Client: The target is the alkaline proteinase inhibitor from Yersinia ruckeri: SSLVLPKVGDLSGQWQLQLNVSGAKICDIELKNTPITPDLIWHASGDTDCLSQLLGSAPQGWRPTPDGIMLTDETGSAVAFFERAQNGYENTLPDDAGVIVLRRVQE

The starting antibody Fv, numbered sequentially along each chain, is: VH: EVQLVQSGAEVKKPGESLKISCKGSGYTYIVDFIGWVRQMPGKGLEWMGIIALYNSHTRYSPSFQGQVTISADKSITTAYLQWSSLKASDTAMYYCARLNLFGNYFYWGQGTLVTVSS VL: DIVMTQTPLSSPVTLGQPASISCRSSQSLLYKGVGYLLSWLQQRPGQPPRLLIYDASSRHSGVPDRFSGSGAGTDFTLKISRVEAEDVGVYYCMQSRESPYTFGGGTKVEIK

Predicted complex (target, then binder):
């Protein structure tokens, strides 16, 4: 058996990123259905300053993976990976130092 | 631009204490990890441990657990490496580095030379 | 702990010629289908380490394209297509797949 790669259209839309601690700043990000590189990387955009502060750099692209959502730069290089979890998608920080959560904004 | 500036070189005697610093500037990151790396004279690089500045979560290499203390003051974006009682074998260059979310060390400090001799 | 074995120990190279450095890990560096958590660092004489390649094959900003990384699983290679005088130094691989993070023993590149 194989994992089914989620479709870009199923994951595209408005999302929010937040460090999972009380009162943490919320960063808005849109995962677009518009490709940067056909069938490989799609456009992402949002609050550049907030995203840079949270992730170390502002992602410009994204792609689905079998295990979750990869946020990338414009060349497809990894910025942050969010693994599928019970309440959305999560990035577990190095050495379990915390979690950043990626959640859909209601439409 | 991101910079990591370390405190100056130290010449110490065995048994003395020491605390060296690594101050980050040119960024306002919420999630900020600083790693410490030792390089003994003429030798390679050794990972000592990391600290997350936002909550002071610390992880040590087993080789350095109990040998040093890694700490931080996030209000001034500074990480510290501390010895309570230096040994001659602590003579080395100590680097700090800021890592990304995948553990890649994108930014390095200039190094702090620590010399411990009687 | 993941052991990183780096070869050769020393690589004297004629200016303008290629150099190739190998790094082998004691277990796979693959991270959940994301990629291989292996980086290459350069340390020029008297200087701190500098990131060249991250995630096995991604070149860090400002690194010349004569540097390239490749490999998968447990076997990784750094290549310098045309060695220049400024490339003299020691090169290290490092894994960040699991704590403790570990380095290869280093490869000294020098002009012969």

Consultant: Every structure and binding outcome here comes from computation rather than measurement.

Client: The first trial makes H:F33L and H:Y54H in the heavy chain and L:S96N in the light. On the target, whose residues go unprefixed, H:F33 touches L93, P94 and A97, while H:Y54 meets L19 and L93 and hydrogen-bonds to A97's backbone. L:S96 has no steady contact. What happens?

Consultant: Predicted affinity rises slightly, making this the incumbent, the design to build on. H:L33 keeps only P94, H:H54 keeps the backbone bond, and H:L101 gains L93. Smaller side chains may let the loops resettle.

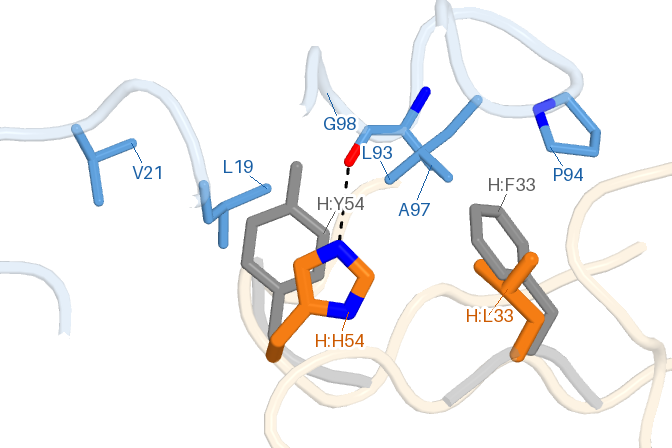
H:Y54H and H:F33L near L19, L93, P94 and A97, with old side chains gray, new ones orange and target residues blue. In every panel, a dashed line is a polar contact in that particular model; the description keeps to bonds found in a majority of the models.

Client: What about H:A52S, H:H54Y and H:L101S? H:A52 grazes A97, H:H54 bonds to its backbone, and H:L101 lies against L55, L93 and I100.

Consultant: The design ranks far lower. H:Y54 meets L19 and V21 without the bond, and H:S101 touches only P94. Serine is probably too small for that hydrophobic patch, though its effect is not isolated.

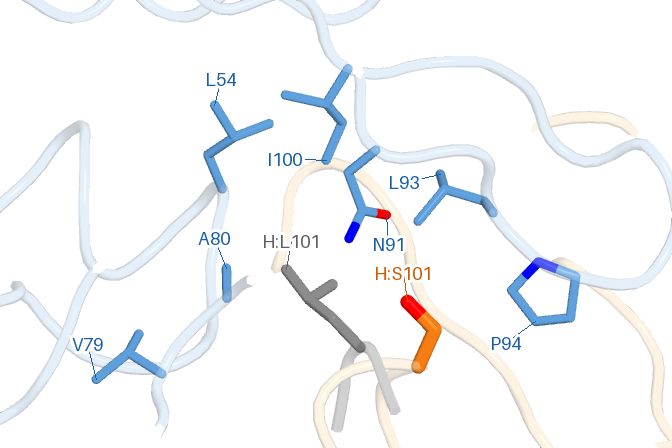
H:L101S near L93, P94 and I100.

Client: And H:R59N, H:L101M and H:F102V? H:R59 forms a salt bridge with D95, H:L101 occupies that patch, and H:F102 covers A78 through F81.

Consultant: The ranking hardly moves. H:N59 hydrogen-bonds to D95, H:M101 keeps L55 and L93, and H:V102 touches A78 and bonds backbone to backbone with V79. Each plausibly preserves enough of its predecessor's role.

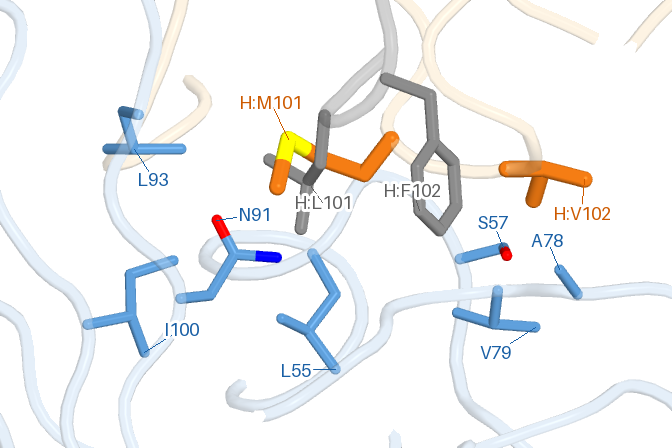
H:L101M and H:F102V near L55, A78, V79 and L93.

Client: Next come H:D32N, H:H54Y, H:F106K and L:N96S. Only H:H54 has a steady partner, A97.

Consultant: Predicted affinity is about level, so the incumbent stays. H:Y54 adds L19 and L93 while H:L101 loses L93, possibly an even trade.

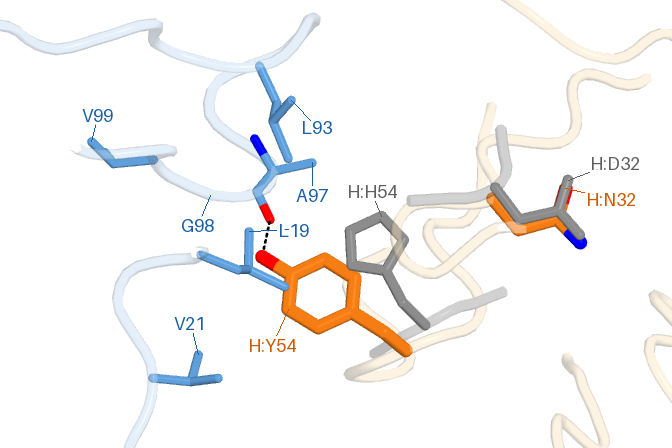
H:H54Y and H:D32N, with L19, L93 and A97.

Client: How do H:D32N, L:G35L and L:Y36D fare? None of the old residues steadily touches the target.

Consultant: They bring a large predicted gain and are carried forward. Only L:L35 makes direct contact, against M70 and A78, while nearby L:K32 gains F81 and L:V34 gains T65. Leucine likely covers hydrophobic surface that glycine leaves exposed.

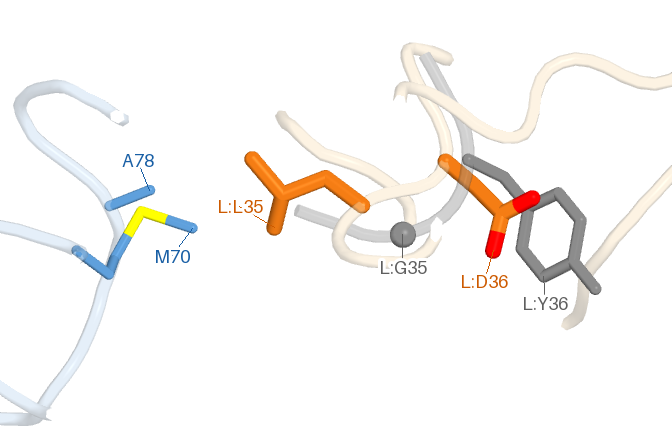
L:G35L and L:Y36D, with M70 and A78.

Client: Then H:L53I, H:T58I, H:N100D and H:Y105A, again at positions without steady contact?

Consultant: This ranks higher and becomes the incumbent. The new residues also stay off the target. H:T28 regains an earlier hydrogen bond to Q53, but other contacts disappear, leaving the gain unexplained.

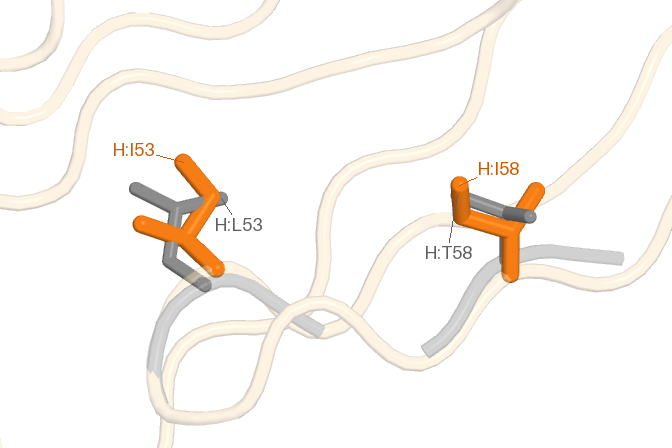
H:L53I and H:T58I, with no target residue close enough to draw.

Client: Consider H:I30H, H:H57I and L:K32G. H:I30 nestles among L19, K25, Q53 and L54. H:H57 bonds to D95's backbone and touches D96 and A97. L:K32 meets F81 and salt-bridges E83.

Consultant: Predicted affinity falls sharply. H:H30 retains only a backbone bond to Q53, H:I57 only touches A97, and the salt bridge disappears. Polar histidine may suit the L19 and L54 surface poorly, but the losses cannot be separated.

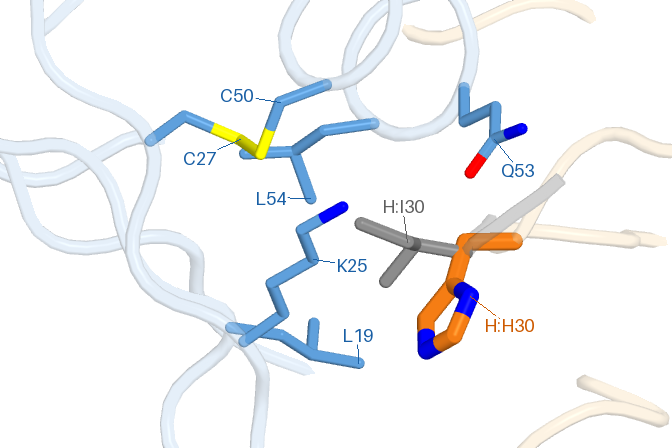
H:I30H near L19, K25, Q53 and L54.

Client: What of H:T28Q, H:I30V, H:H57N and H:L101Q? In order, the old residues mainly contact Q53, the L19 and L54 surface, the D95 loop, and L55 and L93.

Consultant: They roughly tie with the incumbent. H:Q28 loses its bond, H:V30 keeps most of the packing, and H:N57 bonds to D96's backbone. H:Q101 still reaches L55 and L93, adding hydrogen bonds to N91 and L54's backbone that may offset the cost of burying an amide.

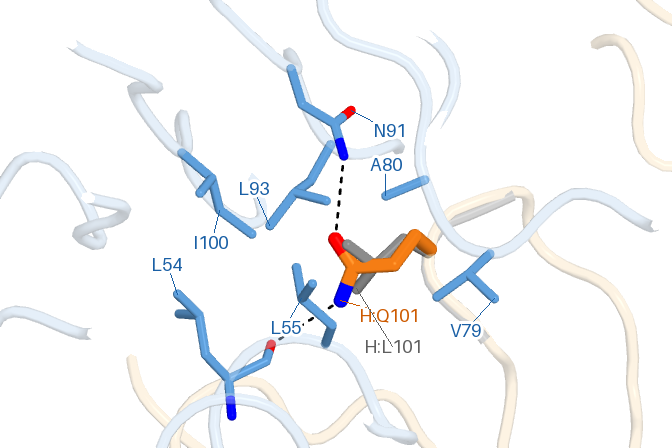
H:L101Q near L54, L55, N91 and L93.

Client: And H:Y29Q, H:I30L and H:H57K? H:Y29 grazes Q53, H:I30 spans L19, K25, Q53 and L54, and H:H57 holds the D95 loop.

Consultant: The calculation shows no real preference. H:Q29 stays peripheral, H:L30 loses only L19, and H:K57 touches D96 without the backbone bond. That bond seems dispensable, and another aliphatic residue apparently serves at H:30.

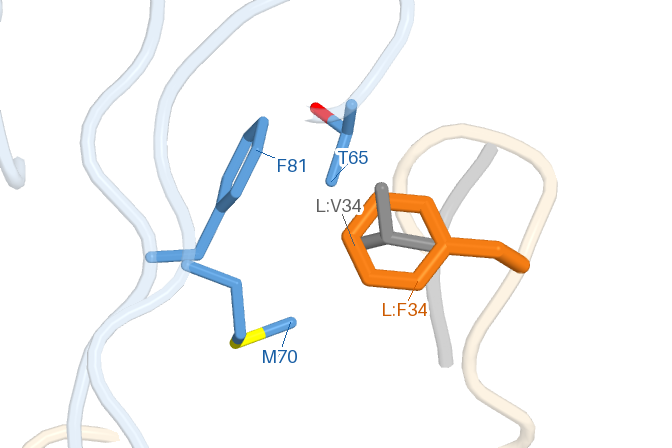
L:V34F near T65, M70 and F81, from the trial that follows.

Client: One trial precedes that last set, on the same incumbent: H:R59H, H:F102I and L:V34F. H:R59 salt-bridges D95, H:F102 covers A78 through F81, and L:V34 touches T65, M70 and F81.

Consultant: It is strongly disfavored by the calculation. H:H59 loses the salt bridge, H:I102 has no steady contact, and L:F34 loses T65. Uncovering the A78 to F81 stretch is a plausible cause, perhaps worsened by extra bulk at L:34.

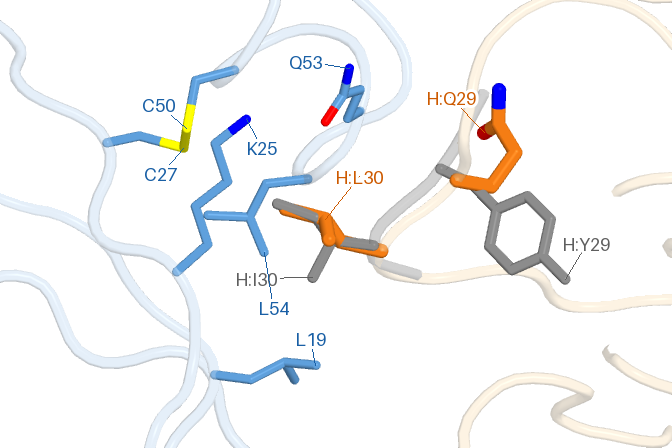
H:I30L and H:Y29Q, from the set discussed just before, with K25, Q53 and L54.

Client: What follows from H:Y29S, H:R59K, L:V34L and L:Y54N? H:Y29 grazes Q53, H:R59 pairs with D95, L:V34 meets T65, M70 and F81, and L:Y54 rests on S77.

Consultant: Predicted affinity holds steady. L:L34 preserves valine's contacts, H:K59 touches D95 without a salt bridge, and the S77 contacts vanish. Neither that bridge nor S77 appears essential.

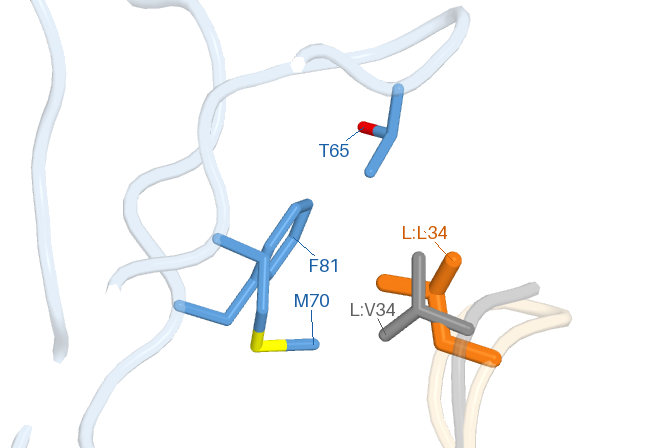
L:V34L near T65, M70 and F81.

Client: How about H:A52L, H:H54L, H:I58T and L:H60F? H:A52 skims A97, H:H54 now only brushes L19, L93 and A97, and the others lack steady contact.

Consultant: That ranks worse. H:L52 presses against A97, H:L54 grazes L19, and H:I30 loses L19 and K25. Added bulk at H:52 might displace the neighboring loops, though any of these substitutions could contribute.

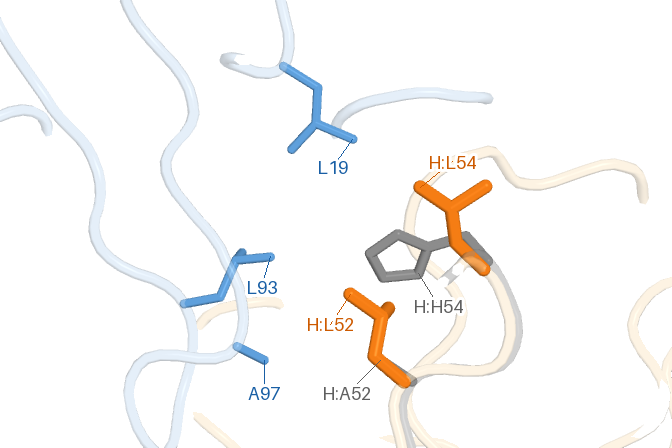
H:H54L and H:A52L near L19, L93 and A97.

Client: Take H:H54Y, H:L101V, H:F102L and L:K32G. H:H54 brushes L19, L93 and A97, H:L101 meets L55 and L93, H:F102 covers A78 through F81, and L:K32 engages F81 and E83.

Consultant: The rank is essentially unchanged. H:Y54 meets L19 and bonds to A97's backbone, H:V101 keeps leucine's partners and adds A80 and N91, and H:L102 holds A78 and A80. These contacts may compensate for the lost E83 bridge, or it may matter little.

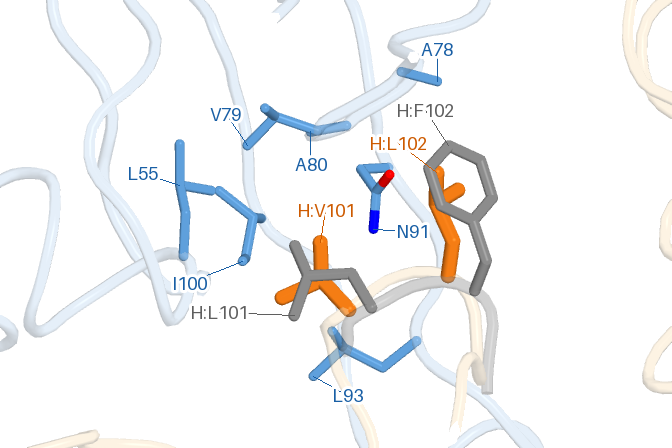
H:L101V and H:F102L near L55, A78, A80 and L93.

Client: What about H:H54Y, L:L35G and L:N96S? H:H54 has those same light contacts, L:L35 lies on M70 and A78, and L:N96 has no steady partner.

Consultant: The predicted loss is large. H:Y54 engages L19, L93 and A97, but L:G35 leaves the target. The other two substitutions appeared together in a neutral trial, so losing leucine is the likeliest cause.

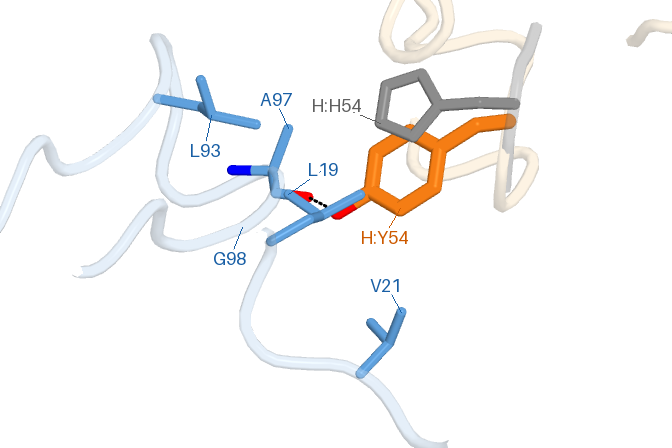
H:H54Y near L19, L93 and A97.

Client: And H:H57Y, H:L101V, L:V34S and L:Y54E? H:H57 holds the D95 loop, H:L101 meets L55 and L93, L:V34 touches T65, M70 and F81, and L:Y54 contacts S77.

Consultant: The combination ranks lower. H:Y57 and H:V101 keep the old partners, but L:S34 merely brushes M70 and L:E54 leaves S77. Since losing S77 was tolerated before, reduced hydrophobic packing at L:34 is the likelier explanation.

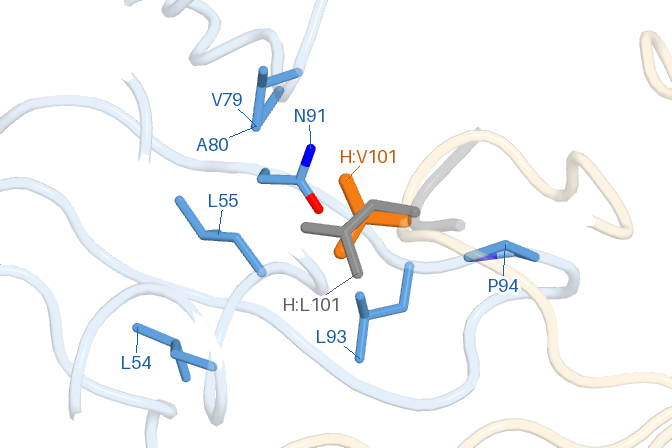
H:L101V near L55, A80 and L93.

Client: Which design is best overall?

Consultant: The incumbent from the sixth trial, which ranks far better than the start. It carries H:D32N, H:F33L, H:L53I, H:Y54H, H:T58I, H:N100D, H:Y105A, L:G35L, L:Y36D and L:S96N: VH: EVQLVQSGAEVKKPGESLKISCKGSGYTYIVNLIGWVRQMPGKGLEWMGIIAIHNSHIRYSPSFQGQVTISADKSITTAYLQWSSLKASDTAMYYCARLDLFGNAFYWGQGTLVTVSS VL: DIVMTQTPLSSPVTLGQPASISCRSSQSLLYKGVLDLLSWLQQRPGQPPRLLIYDASSRHSGVPDRFSGSGAGTDFTLKISRVEAEDVGVYYCMQNRESPYTFGGGTKVEIK

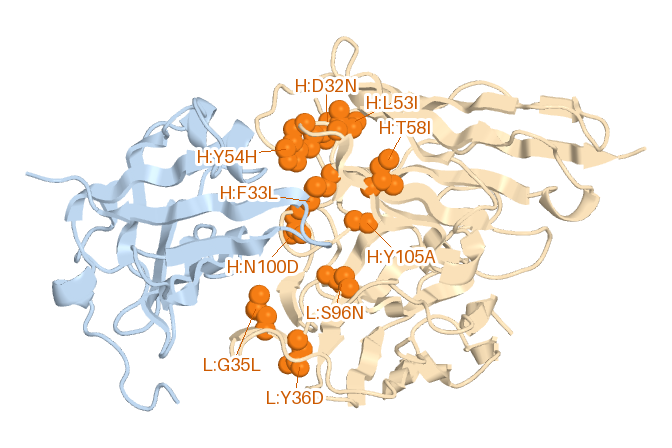
The final complex, with the target pale blue, the binder pale orange and side chains that differ from the start as orange spheres.

Client: What does this target want from a binder?

Consultant: The predictions mainly favor covering its hydrophobic patches, although every trial combines substitutions. The best-supported choice is leucine at L:35 against M70 and A78, with valine or leucine at L:34 reaching T65, M70 and F81. They also favor an aliphatic H:30 beside L54, and an H:101 that reaches L55 and L93, as leucine, methionine, valine and glutamine do. H:102 should stay against the A78 to F81 stretch, which phenylalanine covers most fully.

Contact with the D95 loop persists through several side chains at H:57 and H:59, and individual salt bridges look replaceable. The calculation disfavors designs carrying glycine at L:35, serine or phenylalanine at L:34, histidine at H:30, leucine at H:52, serine at H:101 or isoleucine at H:102.